The target, an SCP-2 sterol transfer family protein from Micromonospora: MADPIAEFFTALTLRHDTAVRKITGTIRCDLVADGRIEYWFVDIKDGDMDVSREKRDADCLIRADKTLFRRFVTGEGNAMVAWLGYRIYIAGRTDLFRAFERLFPGPVGARDPRNLAGGPGSLAR

The starting binder, an antibody Fv: VH: QVQLVESGGVVVQPGGSLRLSCAASGFTFSYSAMHWVRQAPGKGLEWVSLIMNSGGSTHYSDSVKGRFTISRDNSKNSLYLQMNSLRTEDTALYYCAKENDDRDYGEWFDAWGQGTLVTVSS VL: QSVLTQPPSASGTPGQRVTISCSGSSAYIGLFFINWYQHLPGTAPKLLIYSNSNRPSGVPDRFSGSKSGTSASLAISGLQSEDEADYYCAAAGKFNSPVFGGGTKLTVL

Folding the sequences together gives this model.
Amino acid sequence: MADPIAEFFTALTLRHDTAVRKITGTIRCDLVADGRIEYWFVDIKDGDMDVSREKRDADCLIRADKTLFRRFVTGEGNAMVAWLGYRIYIAGRTDLFRAFERLFPGPVGARDPRNLAGGPGSLAR
Amino acid sequence: QVQLVESGGVVVQPGGSLRLSCAASGFTFSYSAMHWVRQAPGKGLEWVSLIMNSGGSTHYSDSVKGRFTISRDNSKNSLYLQMNSLRTEDTALYYCAKENDDRDYGEWFDAWGQGTLVTVSS
Amino acid sequence: QSVLTQPPSASGTPGQRVTISCSGSSAYIGLFFINWYQHLPGTAPKLLIYSNSNRPSGVPDRFSGSKSGTSASLAISGLQSEDEADYYCAAAGKFNSPVFGGGTKLTVL
């Protein structure tokens, strides 16, 4: 069975999605499983995306349970709903998360963030 | 083998300034993020600030933000904390702490100094 | 203001098993690893458990850590007089800065 998380991230370098066309910034995804953190680093420059395993600070941190994140990349879950339900942690530039979330595959009609109302806060101030 | 030695703690008046130092040895200093942690009399440990291994990224607790500045000199294996606009609640034993280099299992402090005492009083 | 709550004290007699709890007040604590530090006043704090349950080299296996959801526990089996110390749980993340529990003073009777 292929790793759908790795497939999602490696495919980003080939995408020219309108959701990120005018976006510049960095995102680090911390995927937590089995006492470990799996890191994915996405560097977005005017919509062009480079992906690495870099562990440095990013403009936006996304931390999530790896099993839950797998559901986002397979279209079996909604990241905006998870954020509003306090199941994922977002820190830094939340505008980058909103743009990035649109890159997940989704069920028909499920992806308008305006239908979910504002985002929750961080772990601590 | 890893050693962290803080210095510079003295008695100072409210509103004053003070610079703490931490001398590091026994590891490659430039590979590690470094932190300050303090303990006020009769209180627990409180995280104060961090600086990433290159010095390019810094973070502060809300209680010190805007008043304290963390810095490092990797050529001298030294960590610093510049403390301005000191308040009586800043009275504490200040520890230098080293973060682990490998982050695959998260972040923790794998080495600590003995601390330097800062007393802010009239 | 502490995100992590510990009992202020615990006690036991030599040979007993003692547990120290660490309860997170934020839903996000489930996404962060819990570390434990042993602190004898007048000395440097010492790492006891990292990443919820791992012991660094040199820590006896009678110390163990666990975490479930937003709650964590440090267990000390075969309690010894030298275990009398302060114990802190901590959660560490880059953007949210490490936070410490309030600490637990363990007395060995």

The site is a stretch of β-strands and their connecting loops. On one side, the heavy chain meets charged target residues: VH S57 and VH H59 hydrogen-bond to D57, VH D102 pairs with K55, and VH D104 with R36 and K55. On the other, the light chain lays VL Y28, VL L31, VL F32 and VL F95 over a largely hydrophobic patch that includes L61, Y86, I88, Y89 and A91, with R63 alongside.

Binder residues are marked VH or VL and numbered sequentially along each chain; unmarked residues are the target's. Every structure and outcome here is computed, and none is measured in an experiment. Each mutant is built on the best design so far and compared with it.

## Mutant 1: CDR-H2 and CDR-L1

VH S57->A + VL A27->N + VL L31->I is predicted to bind far worse. The mutant cannot be placed reliably on the target, so its contacts are unknown. Alanine lacks the hydroxyl that VH S57 offers D57, and isoleucine branches earlier than VL L31, which lies against R63, A64, D65, I88 and Y89. Either could matter, as could the asparagine near Y86.

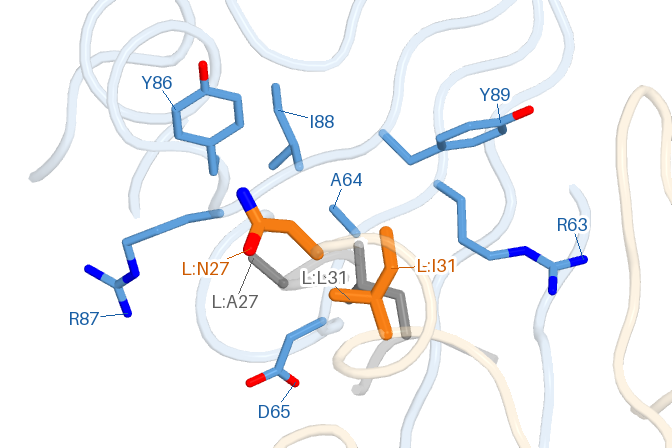
VL L31->I and VL A27->N near target R63, D65, Y86 and Y89, with old side chains in gray, new ones in orange and target residues in blue. Only one of the repeated predictions is pictured each time, with dashes for its possible hydrogen bonds; the text goes by what most predictions agree on, which may be fewer bonds.

## Mutant 2: CDR-H3 and CDR-L1

VH R103->F + VH Y105->N + VL Y28->V underperforms in silico, again without a trustworthy pose. It gives up the tyrosine ring that rests on R36 and the one that covers Y86, I88 and Y89, and also replaces the arginine beside Y39. Lost packing is a plausible cause.

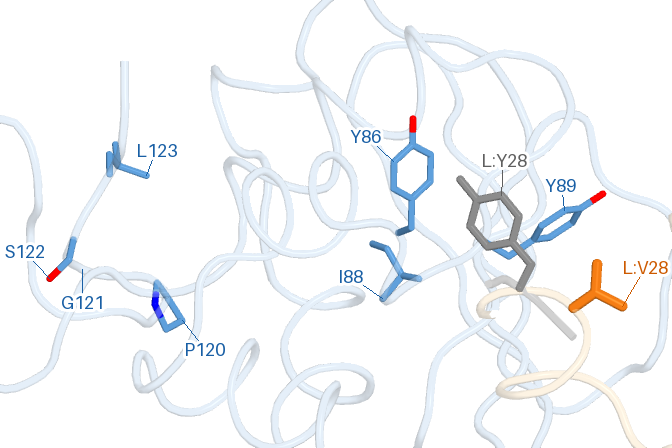
VL Y28->V with target Y86, I88 and Y89.

## Mutant 3: VL position 54

VL N54->R is a predicted gain and becomes the best design so far. Neither the asparagine nor the arginine holds a steady contact with the target here, so the contacts do not explain the result.

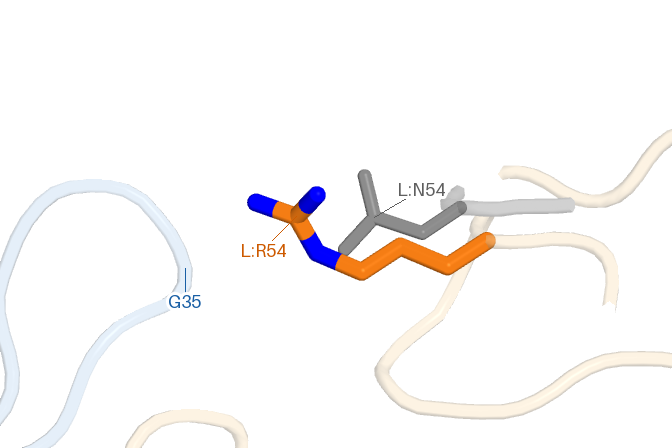
VL N54->R with target G35.

## Mutant 4: VL position 96

VL N96->I ranks worse. In the best design so far the asparagine only grazes Y89, while isoleucine packs against it. Extra hydrophobic contact is not enough, which suggests that this position prefers a polar side chain.

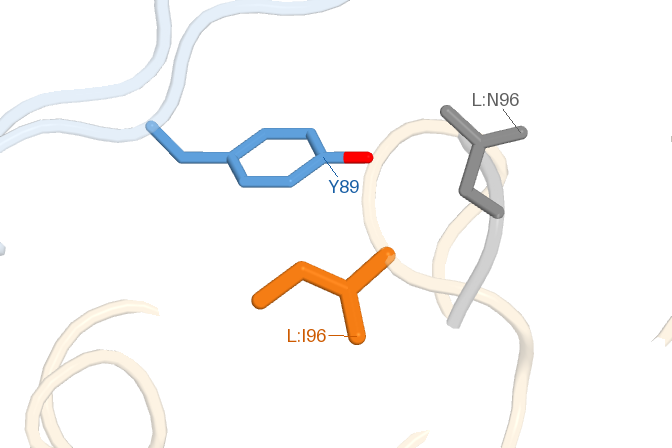
VL N96->I with target Y89, the old binder overlaid on the new pose.

## Mutant 5: CDR-H2 and CDR-L3

VH M52->Y + VH S54->V + VL N96->D is predicted to bind better, and all three changes are carried forward. VH Y52 rests on R56 and D57, where methionine reached only D57, and VH V54 also leans on R56. The long arm of an arginine makes a good surface for such side chains. VL D96 forms a salt bridge with R28, despite the like charge of D30 nearby.

The pose also shifts: VH E99 pairs with K55, VL S51 hydrogen-bonds to the G35 backbone, and VH R103 leaves both Y39 and the positive charge of R28. No one change can claim the gain.

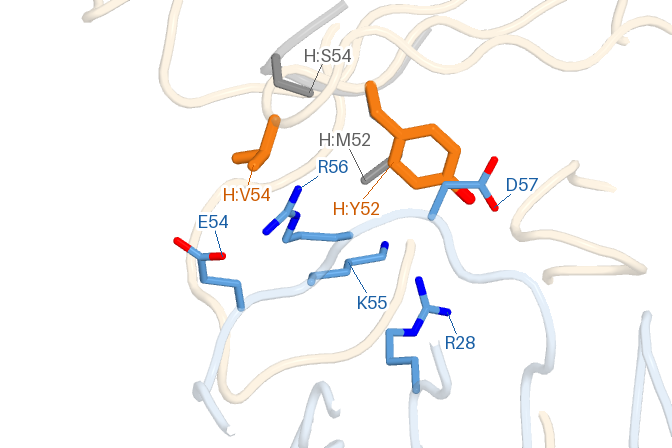
VH M52->Y and VH S54->V with target K55, R56 and D57, the old binder overlaid on the new pose.

## Mutant 6: VH 103 and 105, VL 28

VH R103->Y + VH Y105->W + VL Y28->T is computed to be unfavorable. The new rings add contacts, VH Y103 with Y39 and K55, and VH W105 with G35 as well as R36. But threonine misses I88, and the hydrogen bonds from VL S51 and VL R54 to the backbones of G35 and D34 disappear. Those losses may outweigh the new packing.

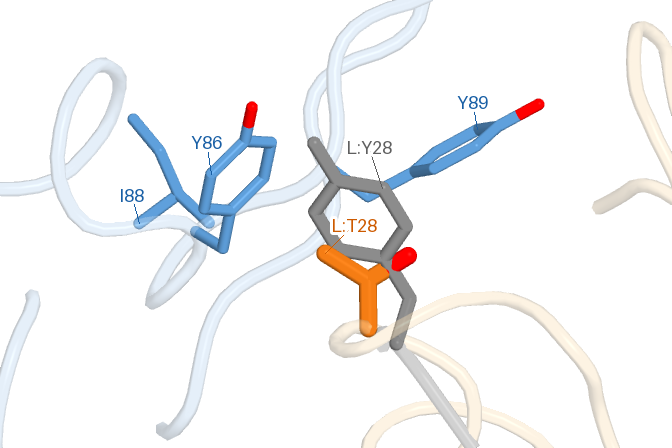
VL Y28->T with target Y86, I88 and Y89.

## Mutant 7: VH 104, VL 28 and 32

VH D104->S + VL Y28->V + VL F32->L is a predicted loss. Serine keeps the backbone hydrogen bond to I37 but loses the salt bridge that aspartate makes, in this pose, with R53. Valine and leucine hold no steady contact where the rings covered Y86, I88, Y89 and R63. Hydrophobic character without the reach of a ring seems insufficient.

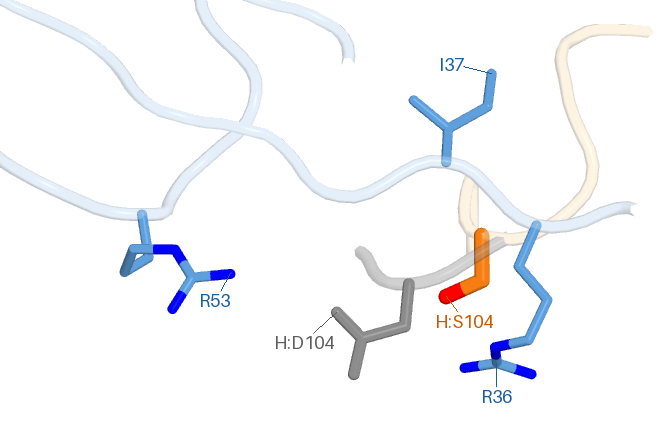
VH D104->S with target R36, I37 and R53.

## Mutant 8: VL position 32

VL F32->S ranks far worse. Phenylalanine lies against R63 and Y89, and serine keeps neither contact. The damage spreads: VL Y28 comes off Y86 and I88, and VL L31 loses its backbone hydrogen bond to R63. This isolated change suggests that the ring both touches the target and holds its loop in place.

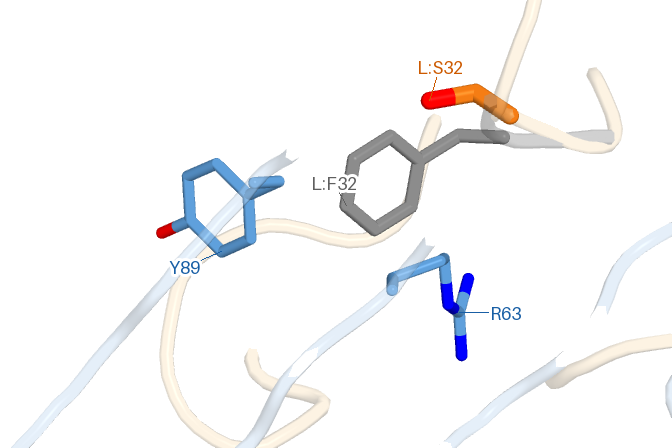
VL F32->S with target R63 and Y89.

## Mutant 9: VH 52, VL 28 and 95

VH Y52->F + VL Y28->T + VL F95->L is predicted to bind worse. VH F52 still packs against R56 and D57. Threonine again falls short of I88, and VL L95 keeps L61 and A91 but loses G92. Thinner coverage by the light chain is a likely cause, though the missing hydroxyl at VH 52 cannot be ruled out.

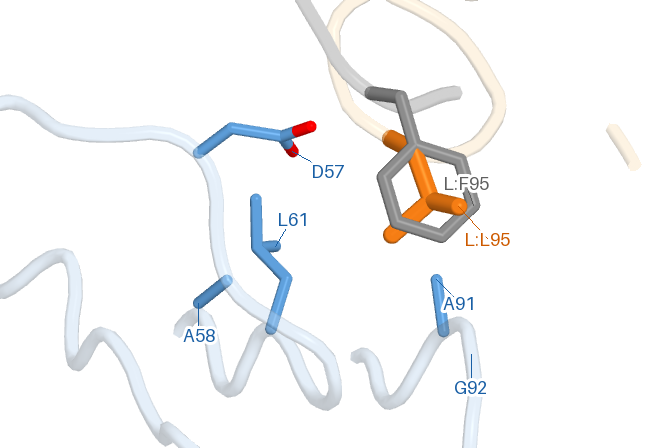
VL F95->L with target L61, A91 and G92.

## Mutant 10: VL position 33

VL F33->P ranks about the same and is not kept. Phenylalanine touches V32, G35, R36 and I37, and proline only G35 and I37. A ring can evidently sit in the interface and add little to predicted binding.

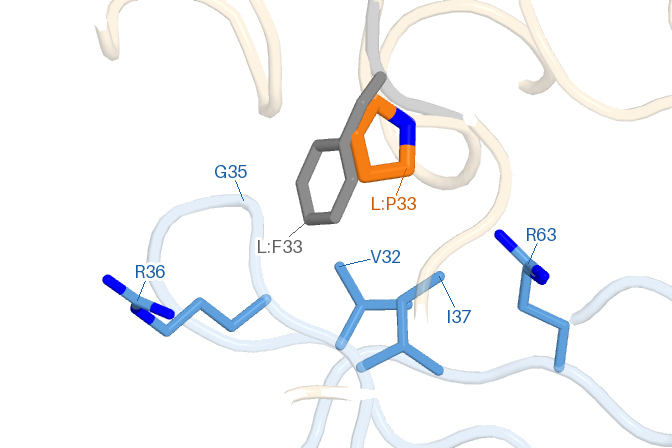
VL F33->P with target V32, G35, R36 and I37.

## Mutant 11: VH 103, VL 31 and 96

VH R103->L + VL L31->Y + VL D96->N is a large predicted loss. VL Y31 leaves the leucine's place on R63 and A64 and settles on Y86, I88 and Y89, while VL Y28 loses those same residues. The new ring appears to displace its neighbor. VL N96 also reduces the R28 salt bridge to a hydrogen bond, and VH L103 picks up K55.

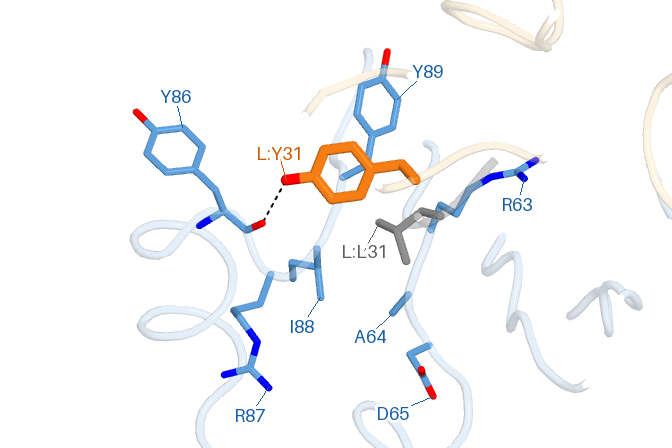
VL L31->Y with target R63, A64, Y86, I88 and Y89.

## Mutant 12: VH 107, VL 51 and 94

VH E107->N + VL S51->Q + VL K94->I underperforms in silico. Asparagine escapes the like charge of D30 but forfeits the salt bridge with R63, and the longer glutamine loses serine's hydrogen bond to the G35 backbone. VL I94 packs against L61, Y89 and A91 far more than lysine did, apparently without making up for the lost polar contacts.

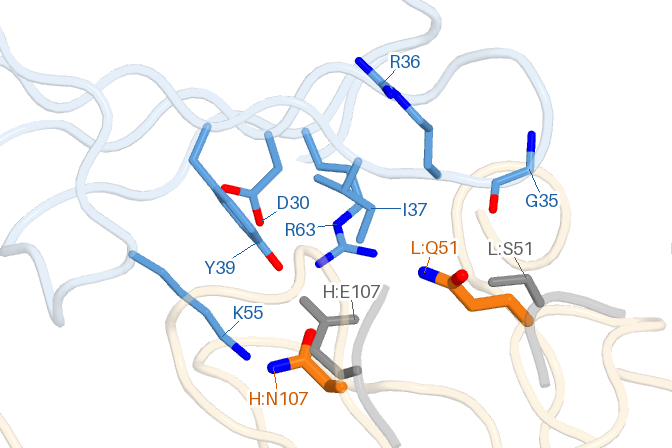
VH E107->N and VL S51->Q with target D30, G35 and R63.

## Mutant 13: VH 53 and 103, VL 33

VH N53->S + VH R103->E + VL F33->P is computed to be favorable and becomes the best design so far. Neither new VH side chain contacts the target steadily, and the proline touches just G35. Their neighbors rearrange: VH Y105 moves from R36 to E54 and K55, and VL R54 packs against R36.

Glutamate may suit the surroundings of R53 and K55 better than arginine did. Proline was neutral alone, which points toward the VH changes or the combination without settling it.

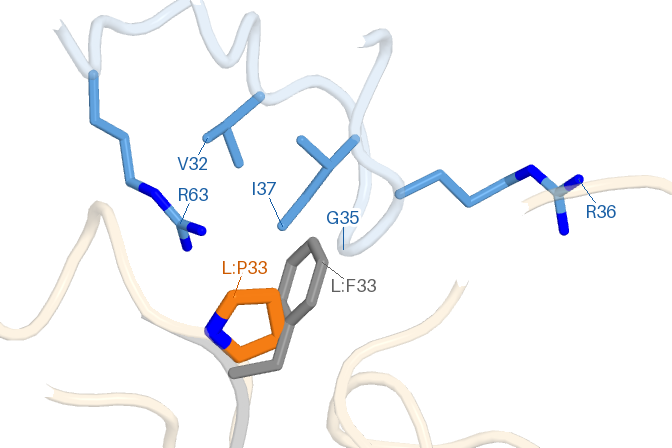
VL F33->P with target V32, G35, R36 and I37.

## Mutant 14: VH 52, VL 32 and 54

VH Y52->N + VL F32->I + VL R54->Y ranks far worse and yields no dependable pose. It removes the ring on R56 and D57, the ring on R63 and Y89, and the arginine that bonds to the D34 backbone. Given mutant 8, losing VL F32 might be enough by itself.

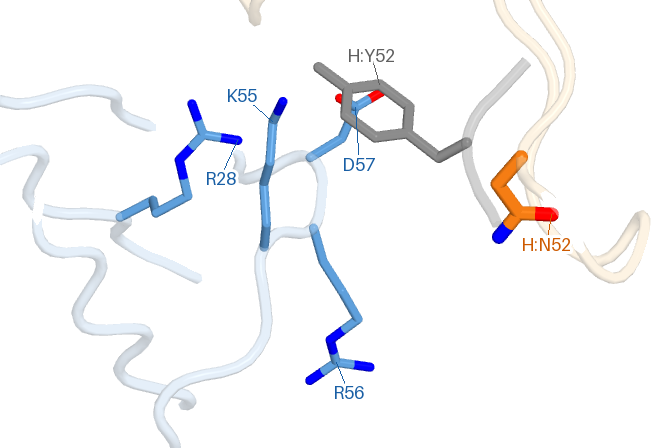
VH Y52->N with target K55, R56 and D57.

## Mutant 15: VH 99 and 105, VL 32

VH E99->D + VH Y105->R + VL F32->A is predicted to bind worse. Aspartate preserves the K55 salt bridge. VH R105 gains a backbone hydrogen bond to I37 but gives up the tyrosine's packing on Y39, E54 and K55. Alanine leaves R63 and Y89, and VH E107 loses its salt bridge to R63. The missing rings are the likelier causes.

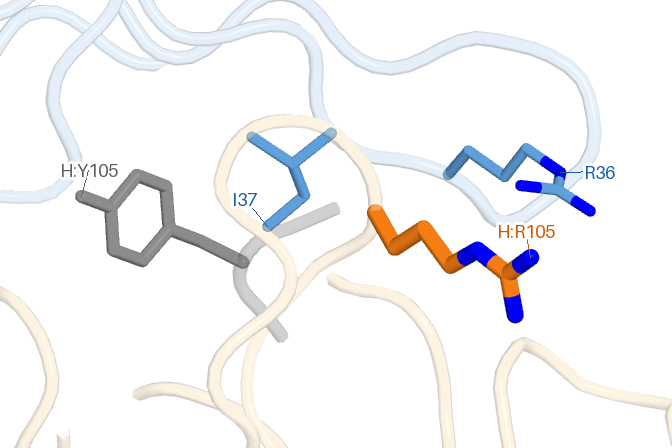
VH Y105->R with target R36 and I37, the old binder overlaid on the new pose.

## Mutant 16: VH position 52

VH Y52->D is computed to be strongly unfavorable. Aspartate keeps none of the ring's packing on R56 and D57, and may be repelled by D57. The pose shifts, taking VH V54 off R56, VH S57 off D57 and VH E99 away from K55. The tyrosine seems to anchor this whole side.

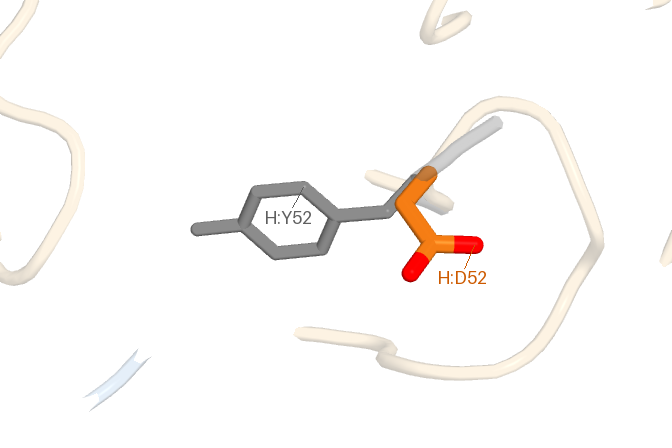
VH Y52->D, the old binder overlaid on the new pose, with no target residue close enough to draw.

## Mutant 17: VL position 96

VL D96->Y is a large predicted loss. Tyrosine packs against L61 but abandons the salt bridge with R28, and VH Y105 slips from Y39, E54 and K55 back to R36. Together with the isoleucine in mutant 4, this suggests that pairing with R28 is worth more here than hydrophobic bulk.

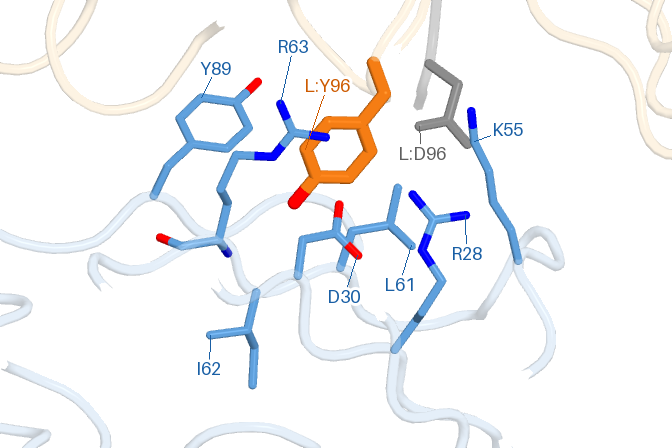
VL D96->Y with target R28, D30 and L61.

## What this target wants

The best design overall is mutant 13: VH: QVQLVESGGVVVQPGGSLRLSCAASGFTFSYSAMHWVRQAPGKGLEWVSLIYSVGGSTHYSDSVKGRFTISRDNSKNSLYLQMNSLRTEDTALYYCAKENDDEDYGEWFDAWGQGTLVTVSS VL: QSVLTQPPSASGTPGQRVTISCSGSSAYIGLFPINWYQHLPGTAPKLLIYSNSRRPSGVPDRFSGSKSGTSASLAISGLQSEDEADYYCAAAGKFDSPVFGGGTKLTVL

It carries VH M52->Y + VH N53->S + VH S54->V + VH R103->E + VL F33->P + VL N54->R + VL N96->D. It ranks far better than the start, and its interface is predicted with confidence.

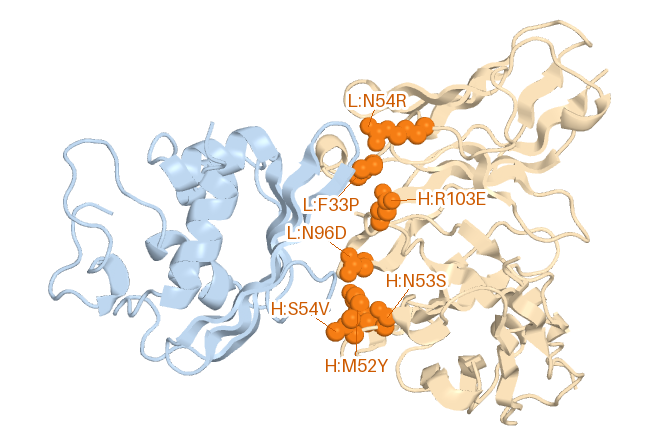
The final complex, with the target in pale blue, the binder in pale orange and the side chains that differ from the start as orange spheres.

The predictions favor rings on both sides of the site, VH Y52 on R56 and D57 and VL F32 on R63 and Y89, plus an acid at VL 96 facing R28. Single changes at each of these positions cause large predicted losses. Arginine at VL 54 is also favored on its own, for reasons that are less clear.

Other preferences rest on combined changes and are less certain. They include tyrosine at VL 28 and VH 105, leucine at VL 31, phenylalanine at VL 95, and serines at VL 51 and VH 57 for hydrogen bonds to G35 and D57. Acids also appear to suit this basic surface, with VH E99 on K55, VH D104 on R36 and VH E107 on R63.

The predictions argue against shrinking the anchoring rings, crowding VL Y28 with a larger neighbor, or trading salt bridges and hydrogen bonds for hydrophobic contact. The ring at VL 33, by contrast, can go at little predicted cost.